Side-chain changes in a minibinder against a Crp/Fnr family regulator

The target was a Crp/Fnr family transcriptional regulator from Paraburkholderia caribensis, possibly a single domain of the protein.

Target sequence: MLKVSTLHPDGKEAILAVLEAGNWFGAPSVIDGLPHAHDISASDDSELLFVAHASFHELMRRNSFALSFARLQSMQARAVFSMLEDATLRSIRARVARRIKRLMHSDVTMSAPERLVIPITHDTLAMMLGVTRQTLAGELKYLVAQGAIALGYGRINVVSVERLEAVERDC

Starting 77-residue minibinder: MDDDDDDDDDDERSRRVNRRLLRIVFENLNLELKREKVRKGEVVVRSDDDDDGAMYIILSKDTEPLRRRLREDDDDD

Predicted starting complex, target first:
């Protein structure tokens, strides 16, 4: 797992998104020539495939690749705007529930097969939501009490997607 | 009522798009591709870096066919 992050002047880290196996990153700078906008770092030991600048542009000459890549970018943009909307309009309780749902499918970047066991720490999730560990702990306890999730060591288990969605709507 | 069906279709569509992209990469033997290991806490890309704009794909055991074709710096096929 990798993280897309930024640093507060005080050295506090915000995690904007997490990246998982099969996800792509670095493409915007190759396409537009602008500097990278955020830090991308490994959250655990990871293995990457480096695609050279010339190789990426060779792939982009194929219409099938270019159209599929554009669709991927479009889906990611929709997810990012949805998260921005959530931060503006939704309670922290709804945001926690919605972010857990995204993490069932590889956060904002790309869907993986639906998973019910999410290997994420409370620290990471708190930084993703911009809240304290203590605030997140209270919200996770609420979701447990609703029968939506169960907590394991270094993981969140989704017990009922329906109950998770109900919490989202009731806020 | 139909929102639930649309959500499922969107998730499956995203997964198909990513698989198509990875398949195209795997089928192109003339690409310059390199396997790289990064340790926990290592920064791969820094904000404001003006590098040549290389791209990365995150590997797992689900990408094992690609990993075998790329070799792990072994001398031999």
């Amino acid at each position: 797992m990798l993280k897309v992050s930024t640093l507060h002047p005080d050295g506090k880290e915000a995690i904007l998104a997490v990246l998982e196996a099969g996800n792509w990153f670095g493409a915007p700078s190759v396409i537009d020539g602008l500097p990278h906008a955020h830090d991308i770092s490994a959250s655990d030991d990871s293995e990457l495939l480096f695609v050279a600048h010339a190789s990426f542009h060779e792939l982009m000459r194929r219409n099938s690749f270019a159209l599929s890549f554009a669709r991927l970018q479009s889906m990611q943009a929709r997810a990012v705007f949805s998260m921005l909307e959530d931060a503006t309009l939704r309670s922290i309780r709804a945001r926690v529930a919605r972010r857990i749902k995204r993490l069932m499918h590889s956060d904002v970047t790309m869907s993986a097969p639906e998973r019910l066991v999410i290997p994420i720490t409370h620290d990471t999730l708190a930084m993703m939501l911009g809240v304290t560990r203590q605030t997140l702990a209270g919200e996770l306890k609420y979701l447990v009490a609703q029968g939506a999730i169960a907590l394991g060591y270094g993981r969140i288990n989704v017990v009922s997607v329906e109950r998770l969605e109900a919490v989202e709507r009731d806020c | 009522m139909d929102d639930d069906d649309d959500d499922d279709d969107d998730d499956e569509r995203s997964r198909r798009v990513n698989r198509r992209l990875l398949r195209i990469v795997f089928e192109n033997l003339n690409l310059e591709l390199k396997r790289e290991k990064v340790r926990k806490g290592e920064v791969v890309v820094r904000s404001d870096d003006d590098d040549d704009g290389a791209m990365y794909i995150i590997l797992s055991k689900d990408t094992e066919p690609l990993r075998r074709r790329l070799r792990e710096d072994d001398d031999d096929d």

The site comprised target strands around Trp24, Phe25 and Leu48 to Val51, a helical face bearing Phe65, Phe69 and Leu72, and the stretch from His36 to Asp45. All structures and outcomes here were computed, and no affinity was measured. Each variant was made from, and compared with, the best design so far, called the incumbent. Changed residues always belong to the binder, and the residues they contact to the target.

1. The first variant was p.Leu21Met + p.Ile57Tyr. Leu21, in the first helix, lay against target Trp24, Phe65 and Phe69, while Ile57, in the second strand, touched Trp24, Leu49 and Val51. The modelled interface improved, and this became the incumbent. Met21 kept the same partners; Tyr57 left Val51 but reached Gly22 and Asn23. The ring's wider coverage may have helped, although neither change was isolated.

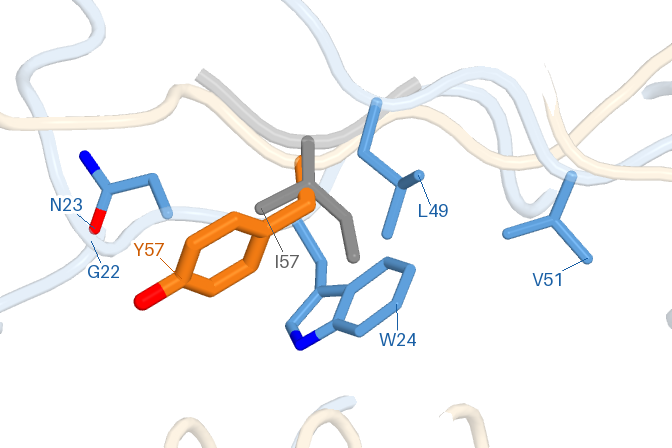
p.Ile57Tyr beside target Gly22, Asn23, Trp24, Leu49 and Val51, with the old side chain gray, the new one orange and the target's residues blue. Here and below, any dashes link polar atoms that lie close in one sampled model; a bond that most other predictions lack is treated as absent in the text.

2. In p.Val44Asn + p.Met55Leu, the loop valine had rested on target Phe25 and Leu48, and the second-strand methionine among Trp24, Val30, Phe56 and Phe69. The variant was inferior by the score. Asn44 lost Phe25, whereas Leu55 lost Gly26 and Val30 but retained its aromatic partners. A polar amide plausibly suited the hydrophobic patch poorly.

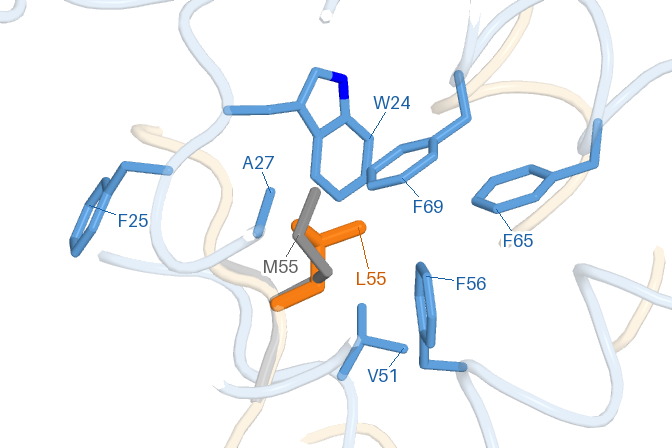
p.Met55Leu among target Trp24, Phe56, Phe69 and their neighbours.

3. The pair p.Asp51Tyr + p.Tyr56Leu replaced a loop residue hydrogen-bonded to target His36 and a strand residue against Phe25 and Phe50. Predicted binding was essentially unchanged, and the incumbent stayed. Tyr51 traded His36 for hydrogen bonds to Ser29 and His53. Leu56 kept both phenylalanines, suggesting that an aliphatic side chain could serve there.

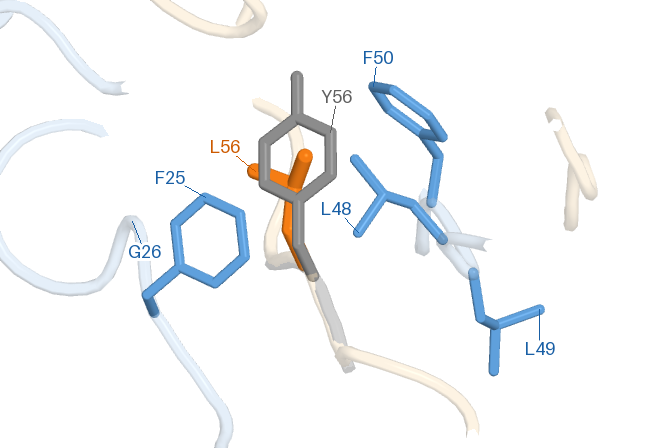
p.Tyr56Leu near target Phe25, Leu48 and Phe50.

4. Next came p.Asn18Asp + p.Ala54Thr, where the helical asparagine had contacted target Trp24 and the loop alanine Phe50. The variant was level with the incumbent and was not kept. Both contacts survived, and Asp18 added a hydrogen bond to Ser111 without evident benefit.

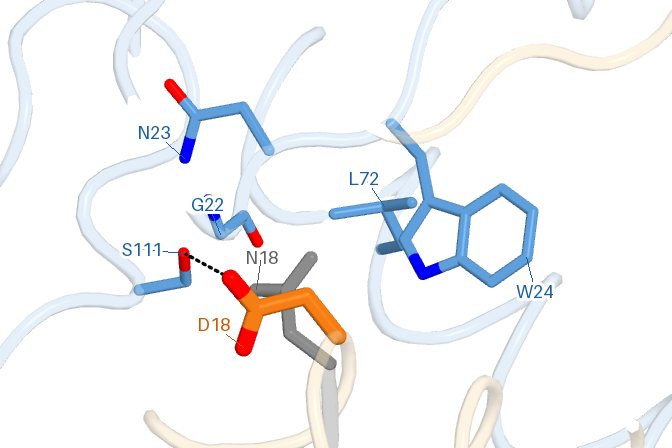
p.Asn18Asp near target Gly22, Trp24 and Ser111.

5. The variant p.Asp11Ser + p.Glu36Leu + p.Val38Met + p.Met55Leu altered a helical residue grazing target His105, two first-strand residues paired with Leu48 and Ser46, and the methionine in the aromatic pocket. It was predicted to bind more tightly, and all four changes were carried forward. Ser11 hydrogen-bonded to the backbone of Met110 and Ala112, Leu36 gained Phe50, and Met38 preserved the strand pairing. These new contacts may explain the gain. Leu55 was evidently tolerable, which cast suspicion on Asn44 in variant 2.

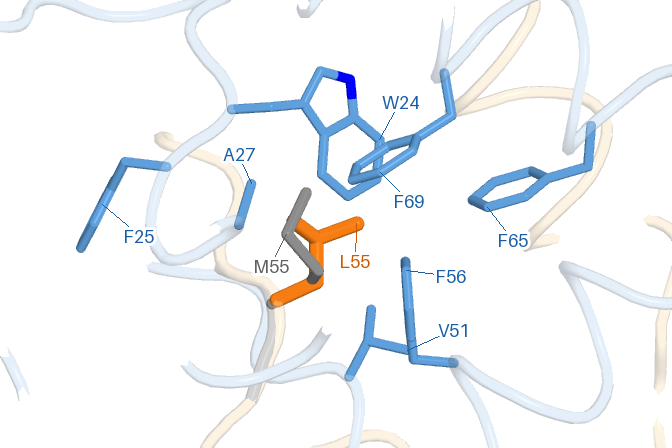
p.Met55Leu with target Trp24, Ala27, Phe56 and Phe69 around it.

6. One loop received p.Lys40Met + p.Glu42Pro + p.Val44Ala + p.Arg46Glu. Lys40 had touched target Ser43 to Asp45, Glu42 the Ala42 backbone, and Val44 Phe25, Ile40 and Leu48; Arg46 was peripheral. The modelled interface deteriorated sharply. None of the four new residues held a firm contact. Proline cannot donate a backbone hydrogen bond and alanine offers little surface, so either could have loosened the loop.

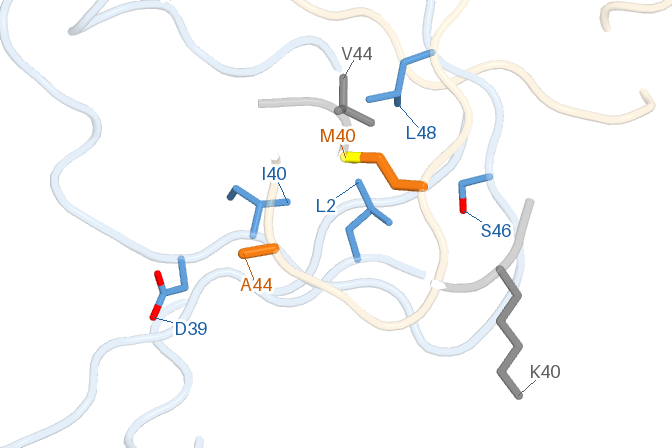
p.Lys40Met and p.Val44Ala near target Asp39, Ile40 and Leu48, with the old binder superimposed on the new pose.

7. In p.Asn18Val + p.Met38Gln + p.Glu42Lys + p.Leu55Ser, the original residues had engaged target Trp24, Leu48, Ala42 and the aromatic pocket, respectively. Much weaker binding was predicted. Val18 left Trp24, and positions 38 and 42 lost their backbone bonds. Ser55 hydrogen-bonded to Trp24 but no longer reached Phe56 or Phe69, probably a poor exchange in so nonpolar a pocket.

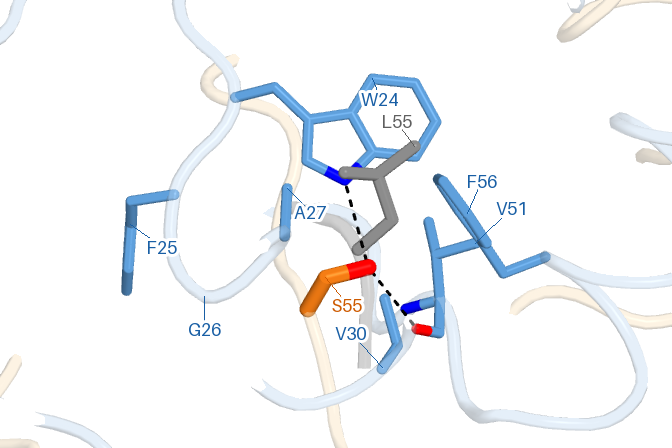
p.Leu55Ser among target Trp24, Gly26, Val30, Val51 and Phe56.

8. The changes p.Arg46Asp + p.Ala54Gly affected an arginine that skirted target His36 and the alanine against Phe50. This variant was inferior by the score. Asp46 remained marginal, and Gly54 only brushed its neighbours. Losing the methyl group and adding flexibility may both have been costly.

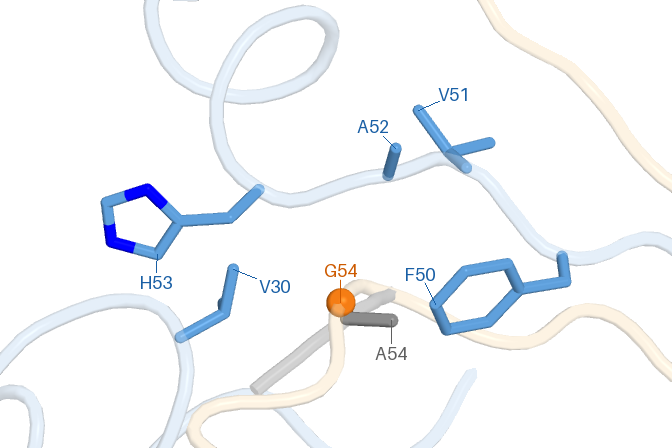
p.Ala54Gly near target Phe50, Val51, Ala52 and His53.

9. Before p.Leu31Phe + p.Ser47Thr + p.Ala54Ile + p.Tyr57Phe, the three loop residues had met target Ser55 and Leu59, Ala37 to Asp39, and Phe50, respectively; Tyr57 covered Gly22 to Trp24. The changes were predicted to weaken binding. Thr47, Ile54 and Phe57 largely kept their partners, but Phe31 found no lasting contact, perhaps because its ring did not fit the leucine's place.

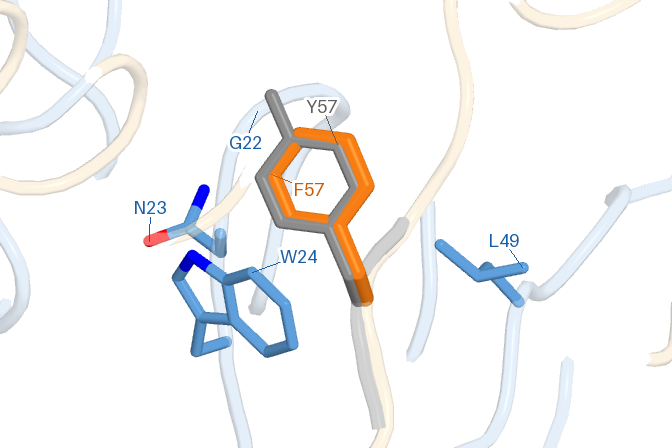
p.Tyr57Phe beside target Gly22, Asn23, Trp24 and Leu49.

10. The pair p.Val17Arg + p.Val44Asn removed a helical valine facing target Ser68, Leu72 and Met75, and the loop valine on Phe25, Ile40 and Leu48. The result was far inferior by the score. Arg17 lay against Arg71, a possible source of repulsion. Asn44 hydrogen-bonded to Asp39 but abandoned Phe25 and Leu48, again suggesting a need for nonpolar bulk.

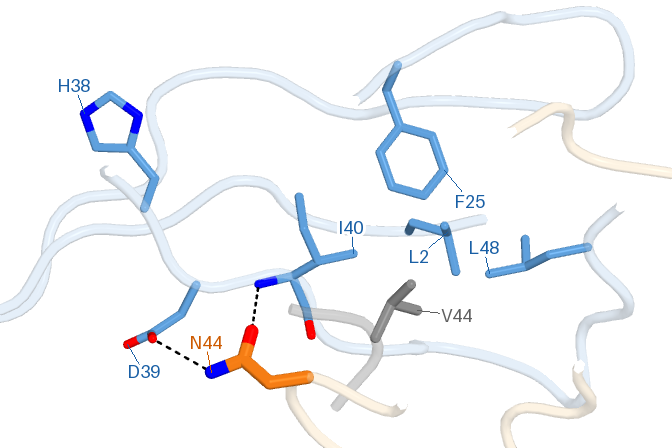
p.Val44Asn near target Phe25, Asp39, Ile40 and Leu48.

11. In p.Glu42Leu + p.Ser47Gly, both loop residues had formed hydrogen bonds, the glutamate's backbone with target Ala42 and the serine with Ala37 and Asp39. The modelled interface deteriorated greatly. Leu42 kept only glancing contacts and Gly47 no stable ones, so the loop had probably lost its register along the target.

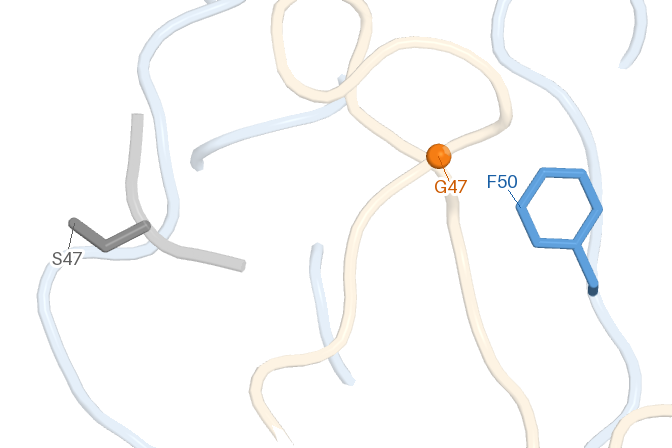
p.Ser47Gly with target Phe50, the old binder being superimposed on the new pose.

12. The variant p.Arg13Met + p.Leu33Tyr + p.Arg46Gln + p.Tyr57Asn replaced two peripheral arginines, a strand leucine on target Leu49 and Val51, and the tyrosine over Gly22 to Trp24. It was predicted to bind more weakly. Met13 reached Arg71, Tyr33 kept its partners, Gln46 stayed marginal, and Asn57 hydrogen-bonded to the backbone of Gly22 and Asn23. The contacts did not clearly explain the decline.

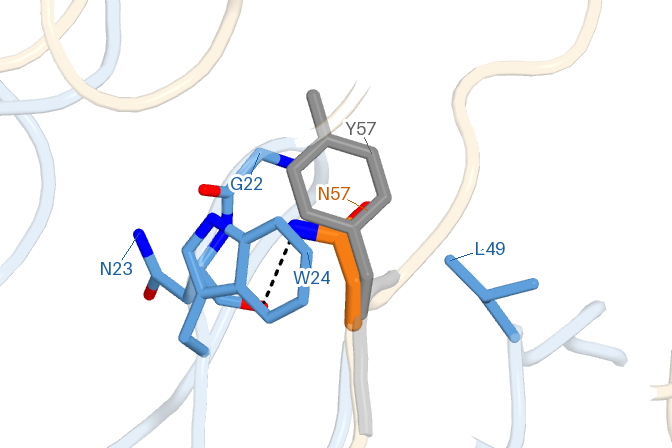
p.Tyr57Asn beside target Gly22, Asn23, Trp24 and Leu49.

13. With p.Gly41Glu + p.Leu55Phe, the changes fell on a loop glycine bonded to the target Ala42 backbone and on the pocket leucine. The modelled interface neither improved nor deteriorated appreciably, so the incumbent remained. Glu41 kept the backbone bond, and Phe55 additionally reached Phe25 and Phe65. The pocket apparently accepted a ring without rewarding it.

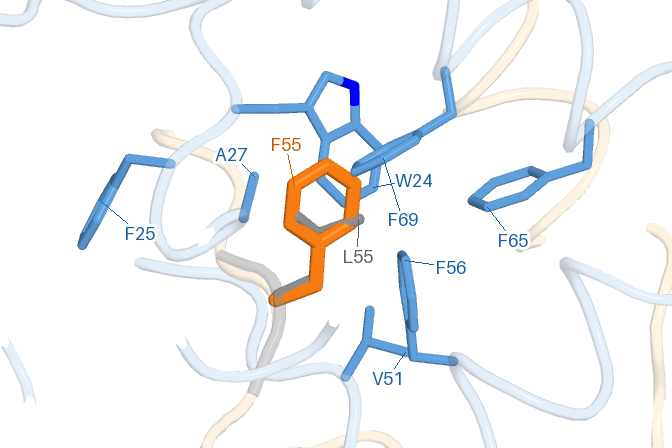
p.Leu55Phe among target Trp24, Phe25, Phe56, Phe65 and Phe69.

14. In p.Ile24Thr + p.Arg46Asn + p.Leu55Ile + p.Tyr56Asp, helical Ile24 had touched target Ser64 and Phe65, Arg46 very little, Leu55 the pocket, and Tyr56 Phe25 and Phe50. These changes were predicted to weaken binding substantially. Thr24 lost Ser64, Asn46 bonded to His36, and Ile55 exchanged Ala27 for Val51. Asp56 placed a charge against two phenylalanines, a likely penalty given that leucine had been tolerated.

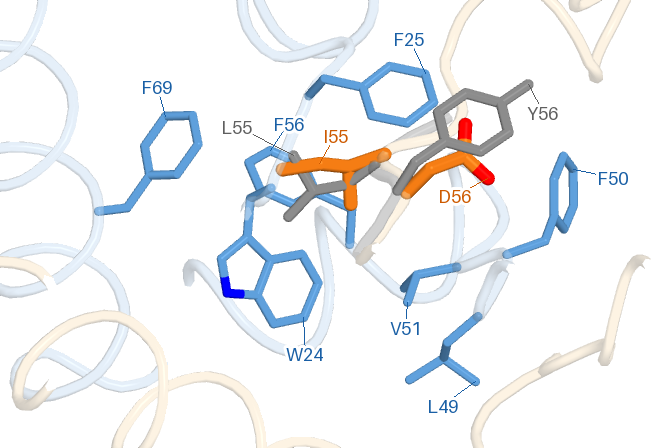
p.Leu55Ile and p.Tyr56Asp near target Trp24, Phe25, Phe50 and Phe56.

15. The variant p.Ser14Leu + p.Glu32Ile + p.Arg39Glu + p.Asp49Gly altered a helical serine hydrogen-bonded to target Thr109, a glutamate on Ala52, a marginal arginine, and an aspartate paired with the His36 backbone. It proved inferior by the score. Ile32 and Glu39 kept their predecessors' contacts, but Leu14 traded its hydrogen bond for contact with Met75, and Gly49 detached. The binder's Asp48 also lost its bond to His36, suggesting a loosened loop.

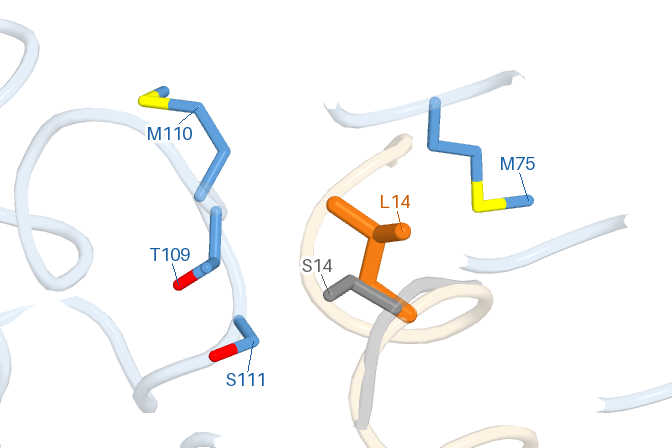
p.Ser14Leu near target Met75, Thr109, Met110 and Ser111.

The best design overall was variant 5, carrying p.Asp11Ser + p.Leu21Met + p.Glu36Leu + p.Val38Met + p.Met55Leu + p.Ile57Tyr. It was far superior to the starting design by the score, and its interface was predicted with confidence.

Final sequence: MDDDDDDDDDSERSRRVNRRMLRIVFENLNLELKRLKMRKGEVVVRSDDDDDGALYYILSKDTEPLRRRLREDDDDD

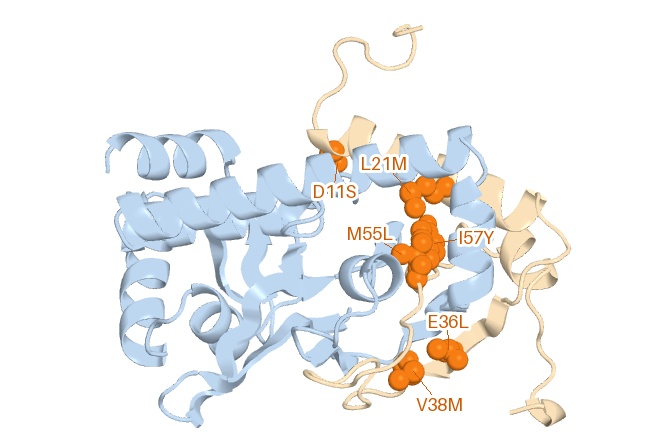
The whole final complex, with the target pale blue, the binder pale orange and the side chains that differ from the start as orange spheres.

Because changes always came in groups, the preferences of individual positions remained inferences. The predictions favored hydrophobic binder residues against the target's nonpolar surfaces: Met21 and a leucine, methionine or phenylalanine at 55 beside Trp24 and Phe69, valine at 44 on Phe25 and Leu48, and tyrosine or leucine at 56 against Phe25 and Phe50. Binder Val17, Leu31, Leu36 and Tyr57 extended this coverage, and serines at 11, 14 and 47 supplied hydrogen bonds to the target backbone. The predictions also favored intact backbone pairing along both binder strands and the loop from 40 to 49. They disfavored variants with polar or charged residues at binder positions 17, 44, 55 or 56, replacements of Glu42, or glycine at 47, 49 or 54.